# Designing a minibinder for Sphingomonas DNA polymerase beta

The target is DNA polymerase beta from Sphingomonas.

Target sequence: MAGAMRASASPPRPLEFLRAHGYFSPMTREEVLRRLKSFERPLRLEGIRALYLFGSVARGEAGPDSDVDLLFDLGDAPHFSLLDQADIQVRLSDALGLNVDFVPRSALRPRVRERVEPEMVRVF

Starting binder: MSEAQRRYHRRLREILIAILRRNIARIEELLARGGSEDDEEEIRAAAQTVRQAIEALEELEAMQ

Modelled complex:
């Protein structure tokens, strides 16, 4: 009785069971948006007027290794530098535990912008 | 400088170098295809970004 259970006690593989019951959940688009929105105030103080999510996370196609792709608009921030941009990217990556790409919307080539803007989701 | 601060500086440096490399590669691509007027404007913008990345890297190194 107990010995037979070893072979038959291989229920659905543990990973499949955990996944089916929500234990292995990559961060969803909604959770990413929620966490990013918590940064609205400090980012606005640093000169960011708007933040958008795009790419695989915005499309709901993210896997565990997906990057978080962000676009931003600057407000009145004449002294904002690439060092400031890099610093924010590191801080967001740390807060999310994911790789973040943080790029000004104005730096997108027109062809890329046409592809990205219909799918992007405004965070703030 | 602490180990955490060295790691932070290294991460910033890597981001800035990636920006630099990407824009240099874009300039090379545009020059190879015999630039239109739009290509010339794009080259100019990428060159400005290269200068800004170099300035940011110099600023980062001065913080050590």
């Amino acid at each position: 009785m107990a010995g037979a259970m070893r072979a038959s006690a291989s229920p659905p593989r543990p990973l499949e069971f955990l996944r089916a019951h929500g234990y292995f959940s990559p961060m969803t688009r909604e959770e990413v948006l929620r966490r990013l929105k918590s940064f609205e105030r400090p980012l606005r103080l640093e000169g960011i007027r708007a933040l958008y999510l795009f790419g695989s996370v915005a499309r709901g196609e993210a896997g565990p290794d997906s990057d978080v792709d962000l676009l931003f608009d600057l407000g009145d921030a004449p002294h904002f530098s690439l060092l400031d941009q890099a610093d924010i990217q590191v801080r967001l990556s740390d807060a999310l535990g994911l790789n973040v790409d943080f790029v000004p919307r104005s730096a997108l080539r027109p062809r890329v912008r046409e592809r990205v803007e219909p799918e992007m989701v405004r965070v703030f | 400088m602490s180990e955490a601060q060295r790691r932070y500086h290294r991460r910033l440096r890597e981001i800035l170098i990636a920006i630099l490399r990407r824009n240099i590669a874009r300039i090379e691509e545009l020059l190879a295809r015999g630039g239109s007027e739009d290509d010339e404007e794009e080259i100019r913008a990428a060159a400005q970004t290269v200068r800004q990345a170099i300035e940011a890297l110099e600023e980062l190194e001065a913080m050590q």

Every structure and binding outcome here is computed, not measured.

## The helical face around the target's Ala86

The first design makes L12P in the starting binder, which serves as the parent until a design outperforms it. The binder's Leu12 rests against the target's Ala86, Asp87 and Val90. The call for L12P is that predicted binding is sharply down. Proline only grazes those residues and the target's Leu83, and probably also distorts the binder's first helix.

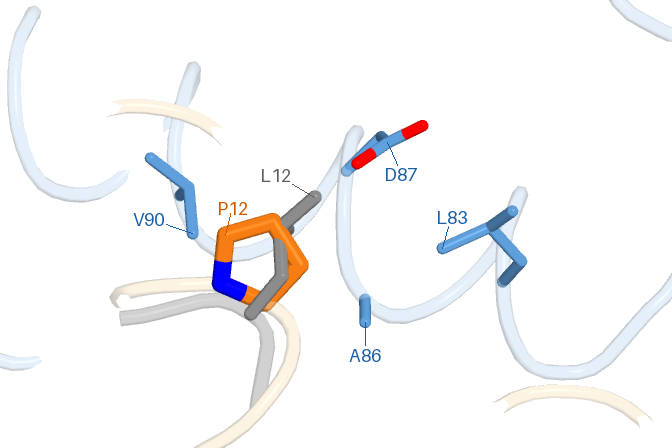
L12P beside the target's Leu83, Ala86, Asp87 and Val90, with the old side chain gray, the new one orange and target residues blue. In every panel, a dashed line is a polar contact in that particular model; the description keeps to bonds found in a majority of the models.

Next come Y8F, I19A and R26E. The binder's Tyr8 hydrogen-bonds to the target's Asp87 and touches Val90, while Ile19 meets the target's Leu82 and Arg26 lies against its Arg109. Under these substitutions, predicted binding is much worse. No reliable complex emerges. Losing a hydrogen bond or nonpolar bulk could matter, but the effects cannot be separated.

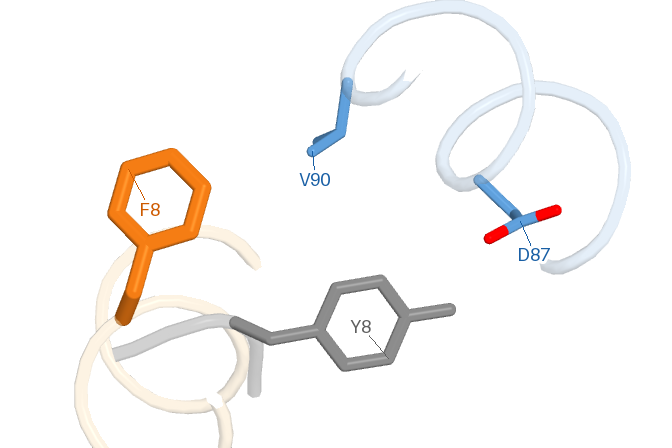
Y8F overlaid on the parent's pose, near the target's Asp87 and Val90.

I15S replaces an isoleucine that contacts the target's Ala86 and Gln89. Swapped into the parent, it is predicted to impair binding severely. The binder's placement becomes uncertain, plausibly because a small, polar serine cannot cover the surface that isoleucine buries.

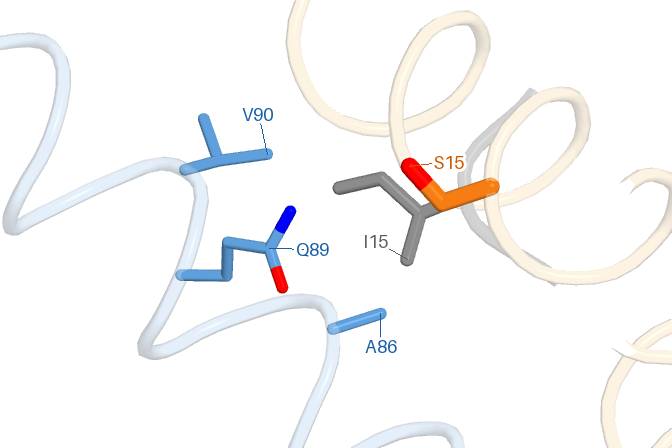
I15S overlaid on the parent's pose, near the target's Ala86, Gln89 and Val90.

L16R alters the leucine lying against the target's Leu82 and Ala86. The binder bearing it is expected to engage the target far less tightly than the parent does. No dependable pose is found, and the likely cost is forcing a long, charged side chain into a nonpolar patch.

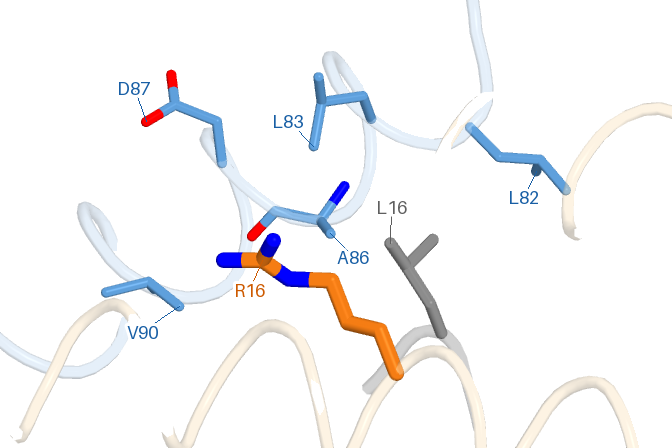
L16R overlaid on the parent's pose, among the target's Leu82, Leu83, Ala86, Asp87 and Val90.

R11V and A56Q arrive together. The binder's Arg11 touches the target's Val90 and forms a salt bridge with Asp94, while Ala56, on the second helix, sits against the target's Leu82 and Leu83. With this pair, the modelled grip is much worse. The docking is unresolved, and either the loss of arginine or crowding by glutamine could be responsible.

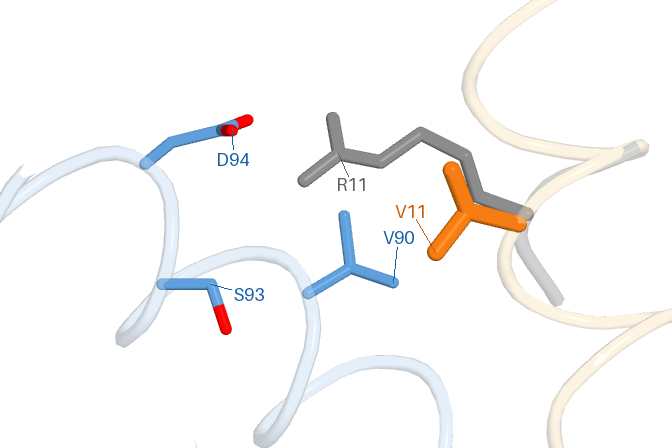
R11V overlaid on the parent's pose, near the target's Val90, Ser93 and Asp94.

## The target's Leu82, Leu83 and their neighbours

L16I rearranges the side chain facing the target's Leu82 and Ala86 without changing its size. Here the computed call is a steep fall in binding. The complex is again uncertain. Since isoleucine is as nonpolar as leucine, shape probably matters too, and a branch next to the backbone may fit poorly.

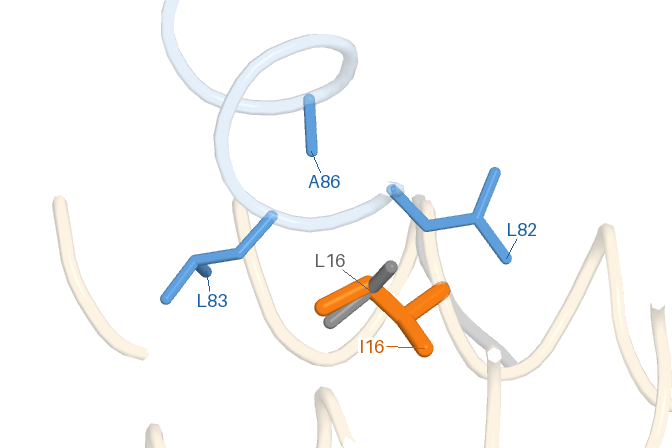
L16I beside the target's Leu82, Leu83 and Ala86.

Y8E and A56Y replace the tyrosine bonded to the target's Asp87 and the alanine against its Leu82 and Leu83. Under this pair, predicted binding is far worse. No trustworthy arrangement appears. Glutamate could repel Asp87 and tyrosine could overfill the alanine's space, though neither is tested alone.

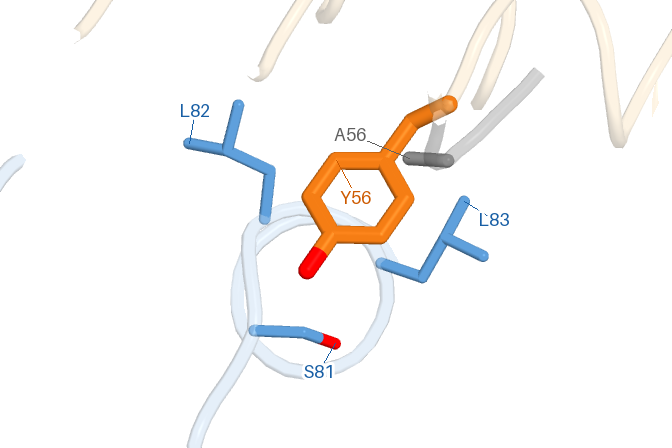
A56Y beside the target's Ser81, Leu82 and Leu83.

E59D and L60E change neighbouring binder residues that both lean on the target's Leu83. In the parent's background, they are predicted to impair binding greatly. The pose is left in doubt. A shorter side chain and a new charge may together strip Leu83 of nonpolar cover.

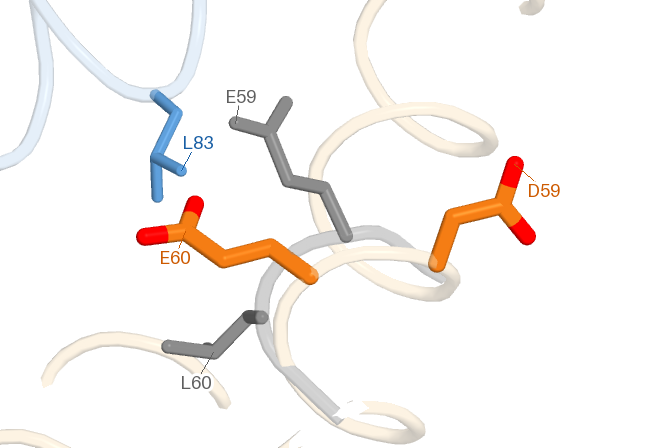
E59D and L60E overlaid on the parent's pose, near the target's Leu83.

L12F puts a ring where leucine meets the target's Ala86, Asp87 and Val90. This binder is expected to engage the target much less tightly than the parent. It has no well-defined placement, which suggests that a broad, rigid side chain does not fit between the helices.

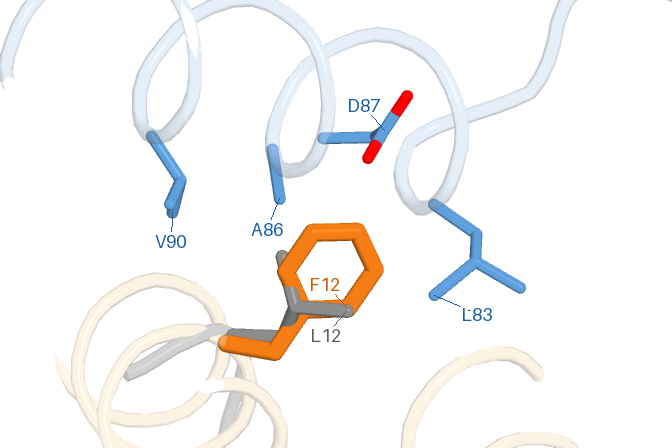
L12F beside the target's Leu83, Ala86, Asp87 and Val90.

The next design combines R11V, A56V and E59Q. In the parent, Arg11 reaches the target's Val90 and Asp94, Ala56 meets its Leu82 and Leu83, and Glu59 touches its Leu83. With these substitutions, the predicted grip is far worse. No credible complex forms. Extra bulk at position 56 is a recurring suspect, but the other changes could contribute.

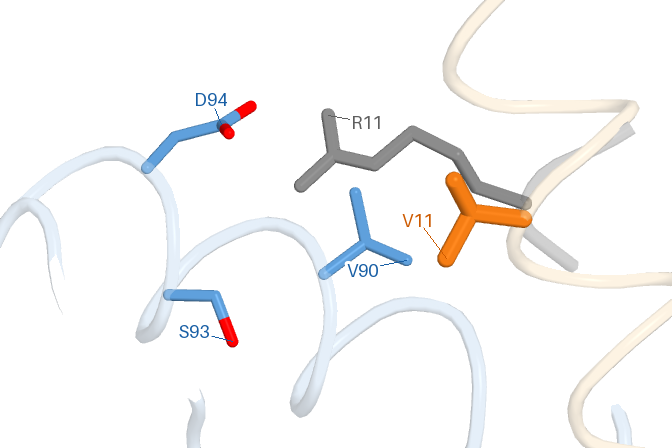
R11V overlaid on the parent's pose, beside the target's Val90, Ser93 and Asp94.

## The target's Asp87 and Asp94

Y8H comes with R10G. The binder's Tyr8 contacts the target's Asp87 and Val90, whereas Arg10 has no lasting contact with the target. The call for this pair is that predicted binding is sharply up, and it becomes the parent. Histidine keeps the hydrogen bond to Asp87 and the contact with Val90, and the binder's Leu12 now also reaches the target's Leu83. The smaller ring may let the helix settle closer. Gly10 also stays clear of the target, but an indirect effect cannot be excluded.

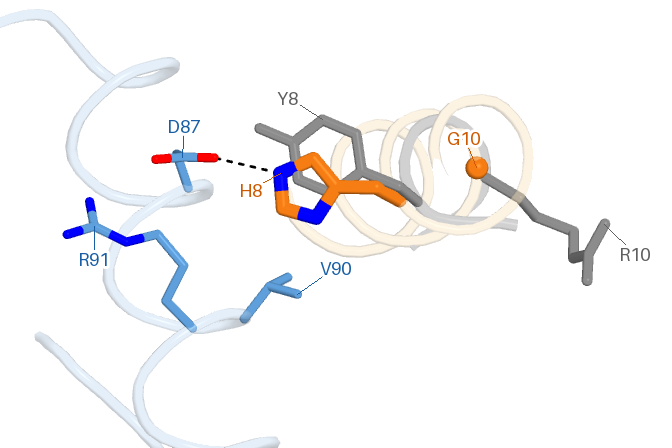
Y8H and R10G, shown with the target's Asp87, Val90 and Arg91.

R11N replaces the arginine that lies along the target's Val90 and pairs with Asp94. Under R11N, predicted binding is worse. Asparagine still touches Val90, but the salt bridge goes, as does the contact between the binder's Leu12 and the target's Leu83. A short, polar side chain may offer neither charge for Asp94 nor enough nonpolar surface for Val90.

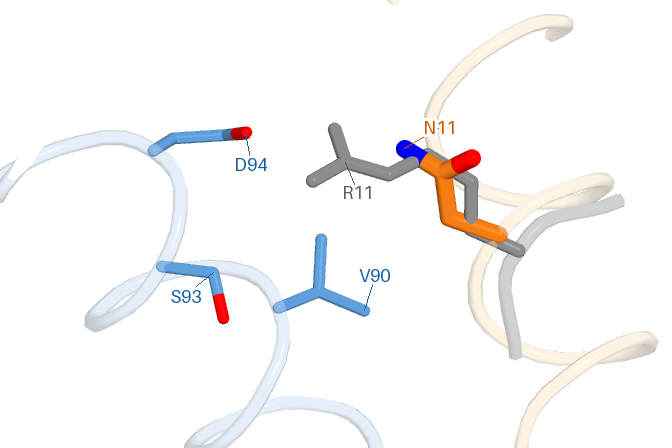
R11N beside the target's Val90, Ser93 and Asp94.

## The target's Arg109 loop and the central patch

R26L changes a binder arginine that sits close to the target's likewise positive Arg109. Swapped into the parent, it is predicted to boost binding, and it is carried forward. Leucine lies against Arg109, probably relieving repulsion while covering the nonpolar part of that side chain. Some repulsion may remain, as the binder's Arg33 now approaches Arg109.

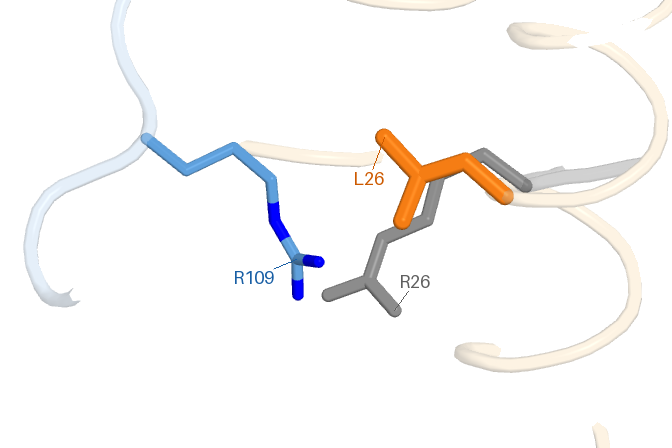
R26L beside the target's Arg109.

L16V and A56E alter residues that share the target's Leu82, with Leu16 also touching Ala86 and Ala56 touching Leu83. The binder bearing both is expected to engage the target far less tightly than the parent. Its position is unresolved. Valine shares isoleucine's early branch, and glutamate brings bulk and charge to a nonpolar spot, so either could be at fault.

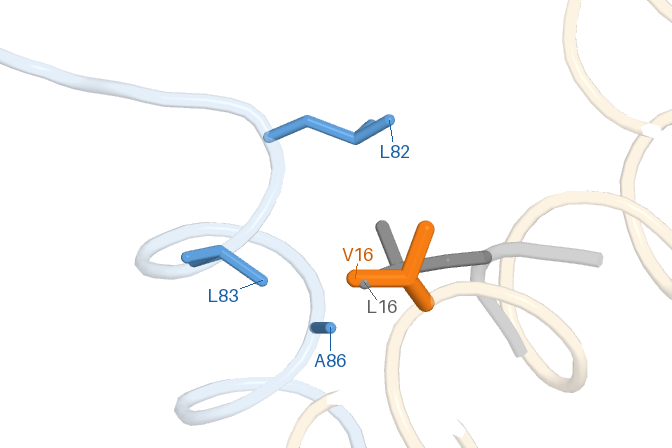
L16V beside the target's Leu82, Leu83 and Ala86.

L12F returns alongside A56V. The parent's Leu12 spans the target's Leu83, Ala86, Asp87 and Val90, and its Ala56 meets the target's Leu82 and Leu83. With both, the computed grip is much worse. No convincing pose results. L12F alone had a similar effect in the starting binder, so this says little about valine.

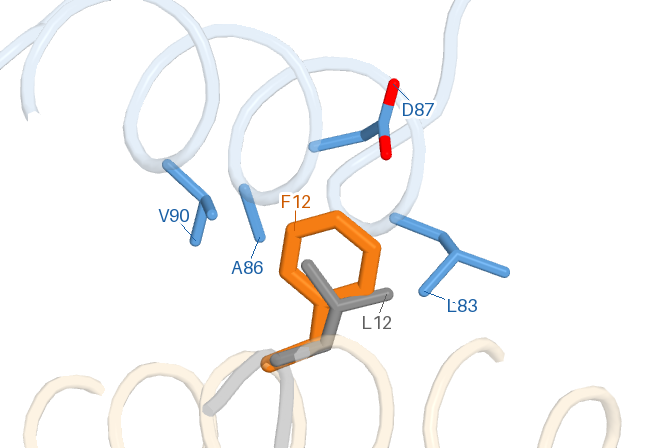
L12F overlaid on the parent's pose, near the target's Leu83, Ala86, Asp87 and Val90.

L30E, E42V and A53V come next. The binder's Leu30 only brushes the target's Arg109, Glu42 forms a salt bridge with that arginine, and Ala53 grazes the target's Leu82. The call is that predicted binding is down. Glu30 takes over the salt bridge, Val42 just skims the target's Pro110, and Val53 presses on Leu82. However, the binder's Ile19 and Ala56 lose Leu82, and its Leu12 loses the target's Val90. The new contacts seem to come at the cost of the central fit.

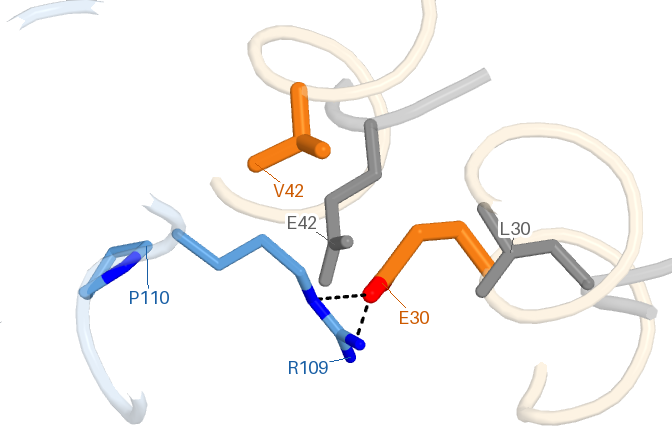
E42V and L30E beside the target's Arg109 and Pro110.

## Across the interface from the target's Ser81 to Arg109

L12M, L26T and E59R are combined. The binder's Leu12 covers the target's Leu83, Ala86, Asp87 and Val90, Leu26 lies against its Arg109, and Glu59 touches its Leu83. Under these substitutions, predicted binding is better, and this design becomes the parent. Met12 keeps leucine's partners except Val90, and Thr26 stays against Arg109. Arg59 retains Leu83 and adds a hydrogen bond to the target's Ser81. That bond may help, and flexible methionine may fit where a ring does not, but no single substitution can take the credit.

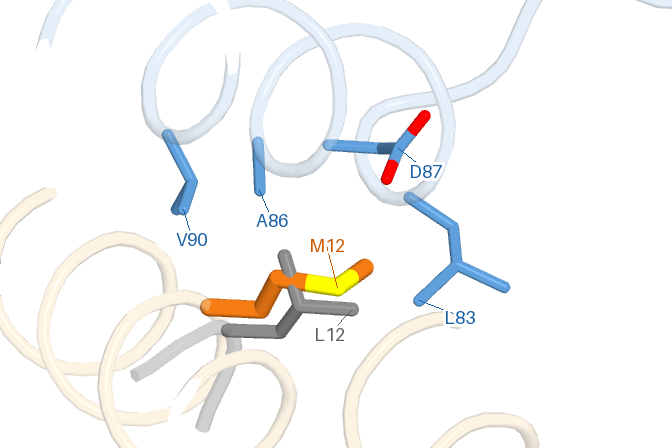
L12M beside the target's Leu83, Ala86, Asp87 and Val90.

R11V is now paired with R59Y. The parent's Arg11 contacts the target's Val90 and Asp94, and its Arg59 contacts the target's Ser81 and Leu83. Swapped in, the pair leaves predicted binding about the same, so the parent stays. Val11 keeps Val90 and Tyr59 keeps Leu83, while the salt bridge and hydrogen bond vanish and the binder's Ala56 loses the target's Leu82. Nonpolar contact may compensate, and neither polar link appears indispensable here.

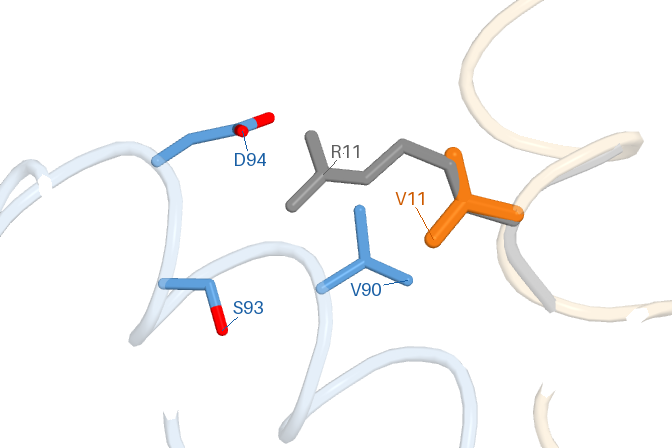
R11V beside the target's Val90, Ser93 and Asp94.

L16R is tried with L30F. The binder's Leu16 rests on the target's Leu82 and Ala86, and Leu30 lightly touches its Arg109. This binder is expected to engage the target far less tightly than the parent. It cannot be placed reliably. Arginine at position 16 probably suffices to explain this, as it did alone, leaving the effect of L30F unknown.

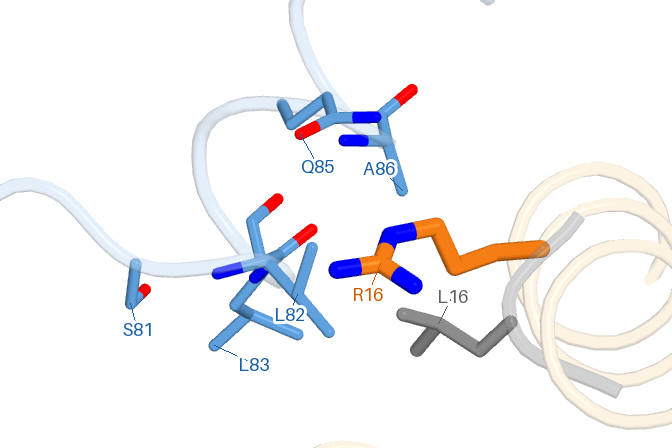
L16R overlaid on the parent's pose, near the target's Ser81, Leu82, Leu83, Gln85 and Ala86.

## The whole interface

The best design carries Y8H, R10G, L12M, R26T and E59R. Its interface is modelled with confidence, and its predicted binding is far better than the starting binder's.

Final binder: MSEAQRRHHGRMREILIAILRRNIATIEELLARGGSEDDEEEIRAAAQTVRQAIEALERLEAMQ

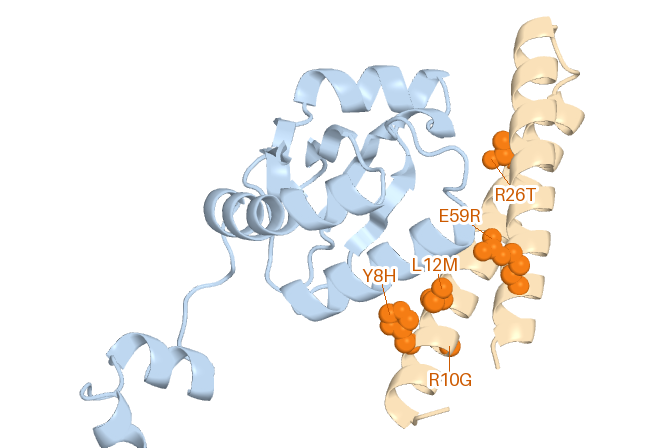
The final complex, with the target pale blue, the binder pale orange and side chains that differ from the start as orange spheres.

The predictions favor a closely fitted nonpolar centre over the target's Leu82, Leu83 and Ala86. On the binder, that means leucine at 16, leucine or methionine at 12, and isoleucine at 15. Proline or phenylalanine at 12, serine at 15, and arginine or even isoleucine at 16 are best avoided. The binder's Ile19, Ala56 and Leu60 also look worth keeping, although they are changed only in combinations. Every design with a larger residue at 56 fares much worse in the models.

Around that centre, the predictions favor histidine at binder position 8, tested together with Gly10, to hydrogen-bond to the target's Asp87. Position 11 should cover the target's Val90: arginine does so while pairing with Asp94, valine is tolerated alongside Tyr59, and asparagine is disfavored. Position 59 appears to suit a side chain that covers the target's Leu83, such as arginine, which also reaches Ser81. Facing the target's Arg109, the predictions favor an uncharged leucine or threonine over arginine at binder position 26, with the binder's Glu29 and Glu42 supplying salt bridges in the best design.